# A Minibinder Across the Strands and Helices of a Decarboxylase

A methionine, set beside a phenylalanine on one of the target's helices, offered a greasy landmark at one side of the binding site. The target was orotidine-5'-phosphate decarboxylase from a Chloroflexota bacterium, an enzyme of pyrimidine biosynthesis, and its designed partner was a 71-residue minibinder.

Target sequence: MDNTMRAYARALFQTLAMDAATVSPYLGGDSIEEFSRFEDRGVYVVCRSSNPGAEDLQHLDARGEPIFLHVAGLAEKLNRHGNIGLVVGATAPEAIADVRRASKLPFLIPGIGAQGGDLSGAVKAAWNGDRASALLSASRSIMFDRNPGRAAETLRTQINSVISTLTP

Starting binder: SDFEERYRAAAEIIKEYDKENIEVALSAAAEGGAEITANVDDPENMRKVGEIARRLRELGFAVFIDLDSSQ

Modelled complex:
């Protein structure tokens, strides 16, 4: 167990009072658990990132499955406090669907708009029957739009419209 | 509306900070979220991130830190 990682989690969750952190799975479950032991905070494990370089390692085959599915399985095993979710990028809608078939964990979905991600496809692929199943992270373009409030409302309306087609 | 006003206020707060060292992405859902990317090993960035996070939480946003970029 790395004392540096423990100190880091304390700084982020206690000193800075962050509600959640995204963390790398690369160092393994003991590193992730330094964050997830803060039961009132969220931990999003990077399962499949939204950048082009994601295919370098995350899609490599291990025992018949891509690495990112093994990451999803690890996160499921570690989710003893109900505070773990997965980062799954919008630029890989097939990966979103694959991860959803393997896990009901909540998703944080980066890459909408600015990285070319398809909002409707991402929302549909991530749906697990619960409106809290996915949080779609917009690029800085909302923040720098001439009317940021209208831009955010447009995005929310689009998400809700897609969800309405998925609920009875 | 209160929703649109919250996001307008959030955008103004974010613009006060150095975009080269602190990046914030806003999300839209039933609850608003803000994802901060910054090198928190730098004490000045850590202080600024804490200030941003506090102000955004006061507007009702859940505030996330992206550790993958800060490591």
């Amino acid at each position: 167990m790395d004392n540096t990682m423990r100190a880091y989690a304390r700084a982020l969750f206690q000193t800075l009072a962050m509600d959640a952190a995204t963390v790398s799975p690369y160092l393994g479950g003991d590193s992730i658990e330094e964050f997830s032991r803060f039961e009132d905070r969220g931990v999003y494990v990077v399962c499949r990132s939204s950048n082009p370089g994601a295919e370098d390692l995350q899609h490599l085959d291990a025992r018949g499955e891509p690495i990112f599915l093994h990451v999803a399985g690890l996160a499921e095993k570690l989710n003893r406090h109900g505070n773990i979710g997965l980062v799954v990028g919008a630029t890989a809608p097939e990966a979103i669907a694959d991860v959803r078939r393997a896990s009901k964990l909540p998703f944080l979905i980066p890459g909408i708009g600015a990285q070319g991600g398809d909002l409707s496809g991402a929302v549909k692929a991530a749906w697990n029957g619960d409106r809290a199943s996915a949080l779609l992270s917009a690029s800085r373009s909302i923040m720098f739009d001439r009317n940021p409030g209208r831009a955010a409302e447009t995005l929310r309306t689009q998400i809700n419209s897609v969800i309405s087609t998925l609920t009875p | 509306s209160d929703f649109e006003e919250r996001y307008r206020a959030a955008a103004e707060i974010i613009k006060e900070y150095d975009k080269e060292n602190i990046e914030v992405a806003l999300s839209a859902a039933a609850e608003g979220g803000a994802e901060i990317t910054a090198n928190v090993d730098d004490p000045e960035n850590m202080r600024k991130v804490g200030e941003i996070a506090r102000r955004l939480r006061e507007l009702g946003f859940a505030v996330f830190i992206d550790l993958d970029s800060s490591q």

Every effect described here rests on a computer's assessment of a predicted structure; nothing was measured. Each round made one or more replacements in the running best and was compared with it.

## The flanking helices

Round 1 made V40Y in a binder loop, where Val40 had rested against the target's Tyr8. This was predicted to leave the binder gripping less tightly, and it was dropped. The new tyrosine lay against target Leu12 instead, suggesting that the ring was too bulky for the valine's place.

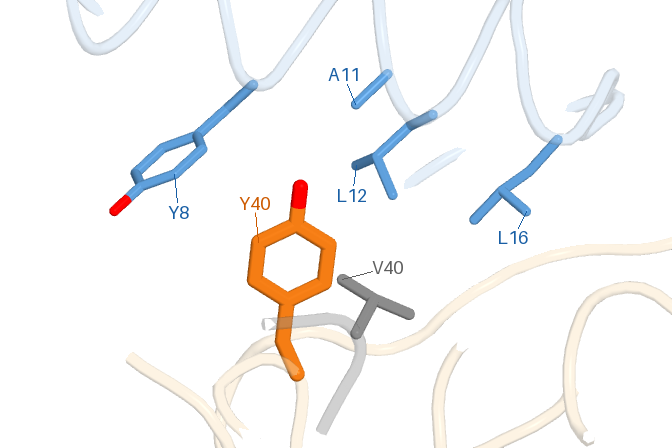
V40Y near target Tyr8 and Leu12, with the old side chain gray, the new one orange and target residues blue. In every panel, a dashed line is a polar contact in that particular model; only those that persist from model to model count as bonds in the text.

Round 2 combined F3Y, D18E and A29N. In the binder's first helix, Phe3 had lain on target Ala152, Glu153 and Arg156, while Asp18 had no steady partner; loop residue Ala29 had grazed target Leu135 and Arg156. Afterward, the binder was predicted to hold on more tightly, and it became the running best. Tyr3 kept the same neighbors, Glu18 stayed free, and Asn29 met Leu135 and hydrogen-bonded to the target backbone at Ala134 and Leu136. The tyrosine's hydroxyl may have suited its charged surroundings, and the amide the exposed backbone, but no replacement was isolated.

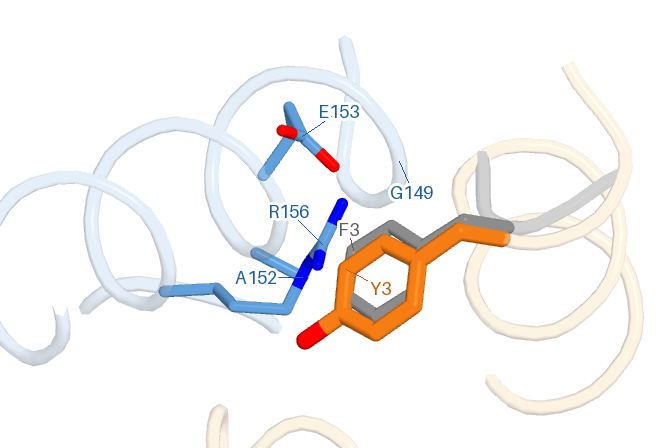
F3Y beside target Ala152, Glu153 and Arg156.

Round 3 made R57E in the binder's second helix, where Arg57 had hydrogen-bonded to the backbone of target Ala17. Under this replacement, predicted binding was far worse, and it was rejected. No reliable arrangement of the complex emerged. Glutamate cannot donate a hydrogen bond to a backbone carbonyl, and it may also have been repelled by the target's nearby Asp19.

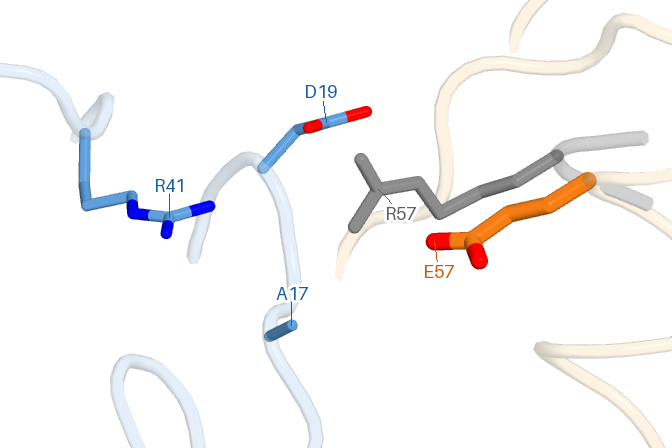
R57E near target Ala17, Asp19 and Arg41.

## The binder's central loop and third strand

Round 4 joined A28E, A30F and F64K. Binder Ala28 had paired its backbone with target Leu136 and touched Leu155, Ala30 had brushed Arg156, and Phe64, on the third strand, had covered target Ala20, Tyr44 and Leu135. The variant was expected to bind far less strongly and was discarded. Glu28 touched Leu155 and Arg156 but lost the backbone pairing, and Asn29 lost both its hydrogen bonds. Phe30 reached target Arg131, Ala132, Ala134 and Ile163, while Lys64 kept the old ring's neighbors. A displaced loop or a charge on a nonpolar patch could each have been responsible.

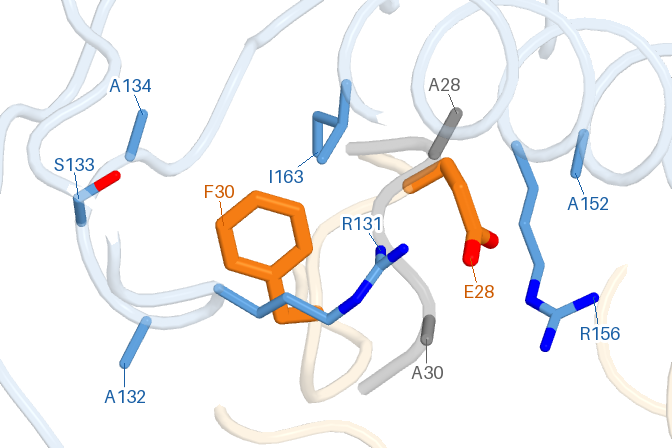
A28E and A30F near target Arg131, Ala134, Arg156 and Ile163.

Round 5 built Y3L and N29A into the running best, replacing the ring on target Ala152, Glu153 and Arg156 and the amide bonded to Ala134 and Leu136. This was predicted to be by far the weaker binder and was not kept. Leu3 reached only Arg156, Ala29 retained only contact with Leu135, and binder Asp41 lost a hydrogen bond to target Tyr8. Poorer coverage of the helix or the missing bonds might have explained the fall.

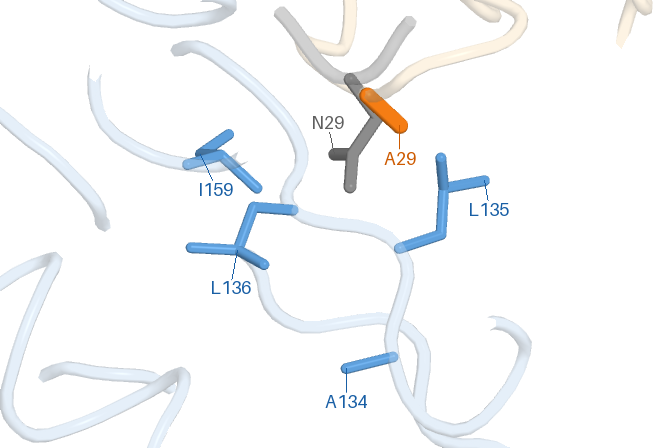
N29A beside target Ala134, Leu135 and Leu136.

Round 6 tried N29S alone, at the same asparagine bonded to the target backbone. Computed affinity held steady, and Asn29 was retained. The serine made neither hydrogen bond and scarcely reached target Leu135, although binder Leu26 gained a backbone bond with target Ser139. The amide therefore seemed dispensable, which pointed toward Y3L as the likelier cause of the previous round's loss.

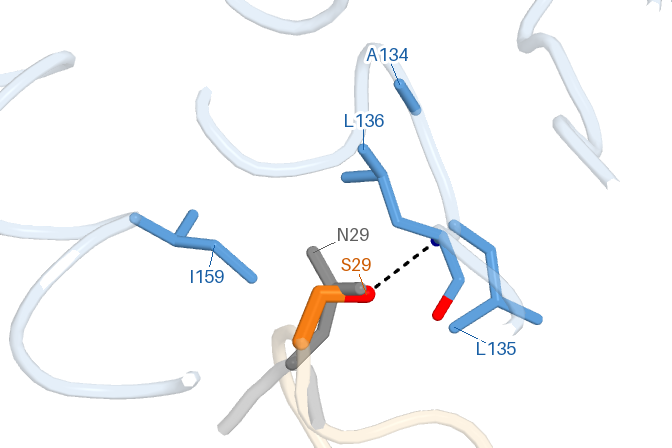
N29S beside target Ala134, Leu135 and Leu136.

Round 7 combined R57I, F64I and D66T. Binder Arg57 had bonded to target Ala17, Phe64 had covered Ala20, Tyr44 and Leu135, and Asp66 had hydrogen-bonded to Thr22. These were predicted to leave the binder attached far less tightly, and they were abandoned. The complex could not be modelled with confidence. Losing Arg57 was a plausible cause, given round 3, but the two strand replacements could also have contributed.

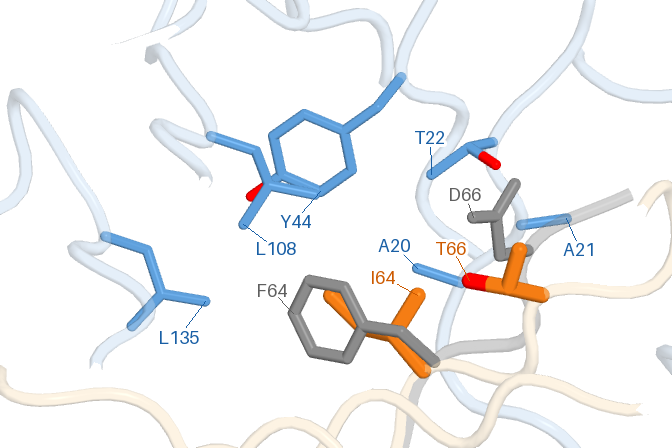
F64I and D66T, with the variant laid onto the earlier design's pose, near target Ala20, Thr22, Tyr44 and Leu135.

## Around the target's Ser139 and Arg156

Round 8 made Y7R in the binder's first helix, where Tyr7 had nestled against target Ile142 and Ala152. After it, the binder was expected to hold on more loosely, so the tyrosine stayed. Arg7 touched only Ala152; binder Tyr3 slipped off Ala152 and Glu153, and Leu26 off Ile142. The ring had apparently supported a nonpolar cluster that a flexible, charged chain could not.

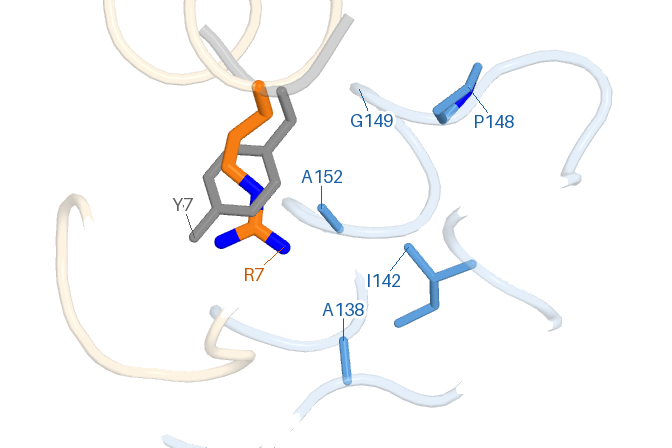
Y7R near target Ile142, Pro148 and Ala152.

Round 9 made A25R on the binder's first strand, where Ala25 had only skimmed target Ser137 and Ser139. Modelled binding was essentially unaffected, and the alanine remained. Arg25 leaned on Ser139, while binder Glu4 gained contact with target Arg150 and Glu35 bonded to Thr22. The position seemed to have room for a long side chain but no charged partner for it.

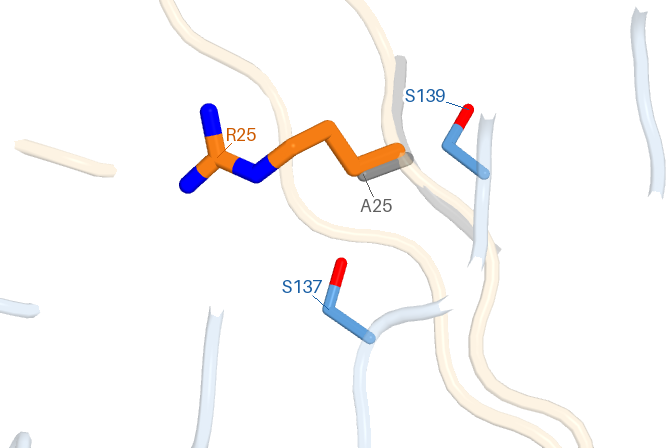
A25R beside target Ser137 and Ser139.

Round 10 made A30D at the binder loop alanine that had brushed target Arg156. The variant was predicted to bind more strongly, and it became the running best. Asp30 formed salt bridges with target Arg131 and Arg156 and a hydrogen bond with Asn160. Smaller shifts occurred elsewhere, but the likely reason was a short acid fitting between two positive charges.

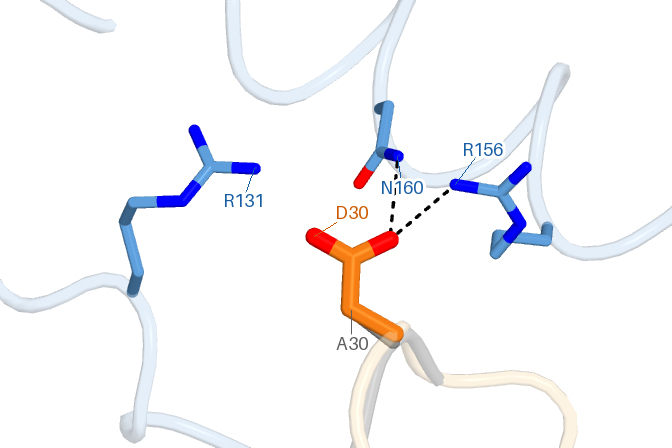
A30D among target Arg131, Arg156 and Asn160.

## The binder's tail near the target's Thr22

Round 11 built D68G into the running best, where Asp68 had touched target Val46. The result was predicted to be neither stronger nor weaker and was set aside. Gly68 made a backbone hydrogen bond with target Thr22, perhaps offsetting the lost side-chain contact.

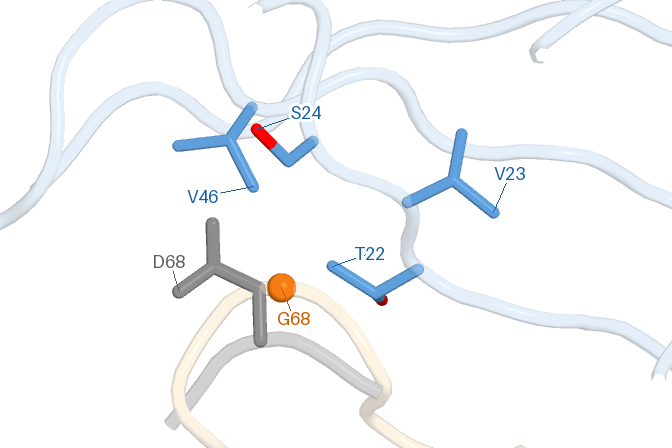
D68G near target Thr22 and Val46.

Round 12 made Q71A at the binder's terminal residue, which had no lasting target contact. Predicted affinity stayed level, and Gln71 was kept. The alanine also found no partner, as might be expected of a loose chain end, and binder Asp66 took over from Glu35 in bonding to target Thr22.

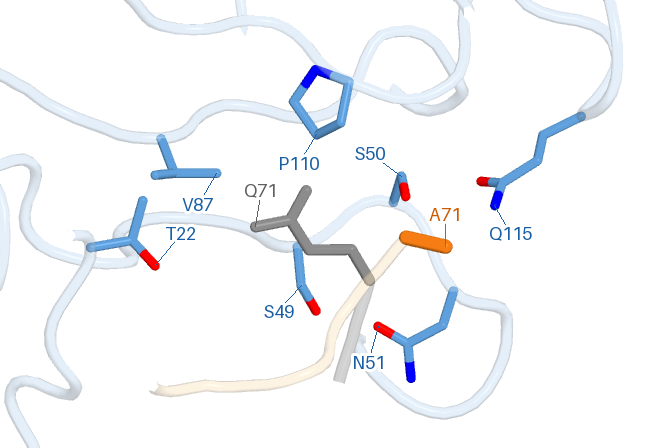
Q71A with target Thr22, Ser50, Asn51 and Gln115.

## The Met143 patch and the neighboring strands

Round 13 combined A11Q, D41Y and V63R. Binder Ala11 had sat on target Met143 and Pro148, Asp41 had hydrogen-bonded to Tyr8, and the backbone of Val63 had bonded to Asp19. The set was expected to leave the binder gripping less tightly, and it was dropped. Gln11 kept only Pro148, Tyr41 touched Tyr8 without the bond, and Arg63 hardly reached Asp19. Binder Tyr7 also shifted from target Ile142 toward Pro148 and Gly149. Crowding of the helix or broken strand pairing may have been to blame, but the effects could not be separated.

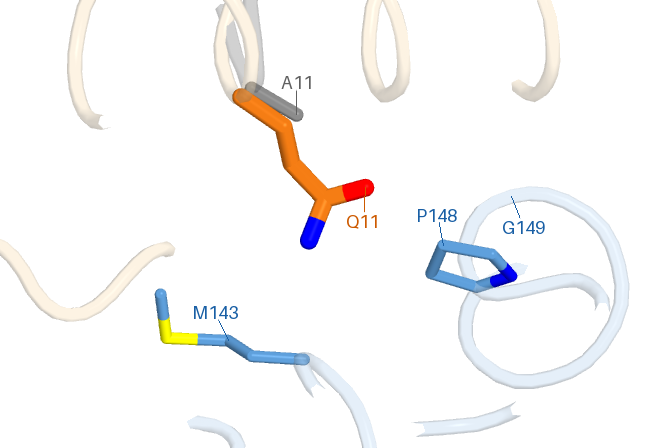
A11Q beside target Met143, Pro148 and Gly149.

Round 14 paired I14A with D68G. Binder Ile14 had pressed on target Met143, and Asp68 on Val46. Afterward, the binder was predicted to hold on more tightly, and both replacements were carried forward. Ala14 still touched Met143, and Gly68 again bonded to Thr22. Binder Lys15 now hydrogen-bonded to the backbone of Met143, Val24 packed against that methionine, and Glu18 reached target Phe144. Since D68G alone had been neutral, the computed gain probably came from I14A or the pairing, with the smaller side chain letting the helix settle closer.

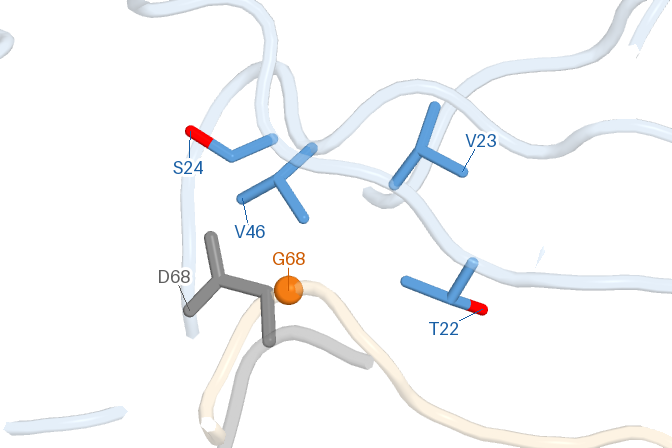
D68G near target Thr22, Ser24 and Val46.

Round 15 made E35I on the binder's second strand, where Glu35 had hydrogen-bonded to target Thr22. Computed binding was little changed, and the glutamate stayed. Ile35 only grazed target Leu108 and Ser137. Binder Asp66 bonded to Thr22 as the backbone bonds of Leu67 and Gly68 shifted or lapsed, suggesting that the threonine's partners were interchangeable.

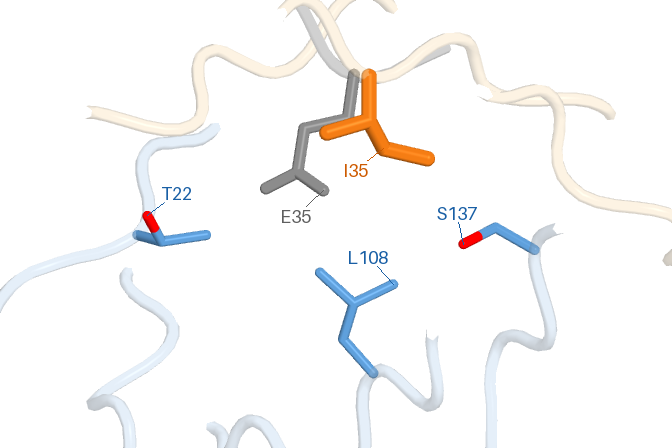
E35I near target Thr22, Leu108 and Ser137.

Round 16 combined E20D, A25R and G33V. Binder Glu20 and Gly33 had no steady partners, and Ala25 had touched target Ser139. The variant was predicted to bind about as strongly and was not adopted. Asp20 stayed free, Arg25 met Ser139 and Val33 reached target Leu135, while the contacts of binder Lys15, Glu18 and Val24 with Met143 and Phe144 disappeared. Gains and losses may have cancelled, or those contacts may have mattered little.

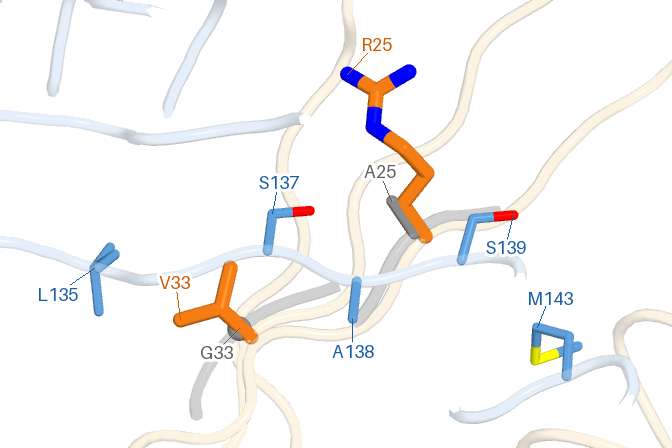
A25R and G33V near target Leu135, Ser139 and Met143.

## The interface as a whole

The best design came from round 14 and carried F3Y, I14A, D18E, A29N, A30D and D68G. It was predicted to bind far better than the start, with a confidently modelled interface.

Final binder: SDYEERYRAAAEIAKEYEKENIEVALSANDEGGAEITANVDDPENMRKVGEIARRLRELGFAVFIDLGSSQ

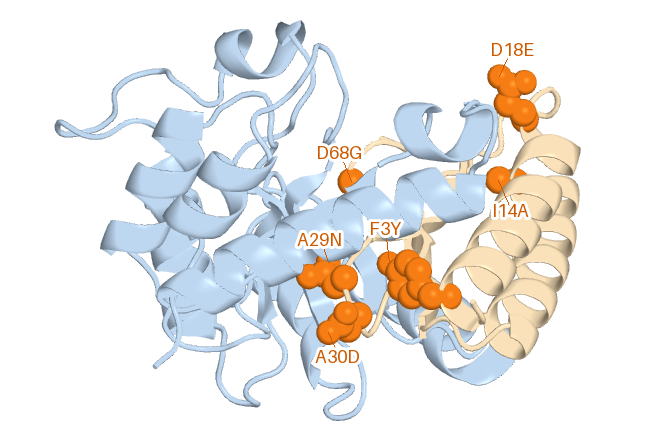
The whole final complex, with the target pale blue, the binder pale orange and side chains that differ from the start as orange spheres.

The predictions favored a binder that paired its backbone with two stretches of the target: binder residues 63 to 68 along Asp19 to Thr22, and 24 to 29 along Ala134 to Ser139. Its nonpolar side chains, including Val40, Phe64, Ile65 and Leu67, covered the target's Tyr8, Leu12 and Leu135.

On the binder, the clearest predicted preferences were for an acid at 30 facing target Arg131 and Arg156, an arginine at 57 bonding to the backbone near Ala17, and an aromatic ring at 7 against Ala152. Combined replacements also suggested a ring at 3 and a small residue at 14 beside target Met143. Positions 25, 29, 35, 68 and 71 each tolerated the single replacement tried there. The predictions argued against an acid at 57, arginine at 7 and a bulky ring at 40, and, less certainly, against enlarging Ala11 or introducing charges at 28, 63 and 64.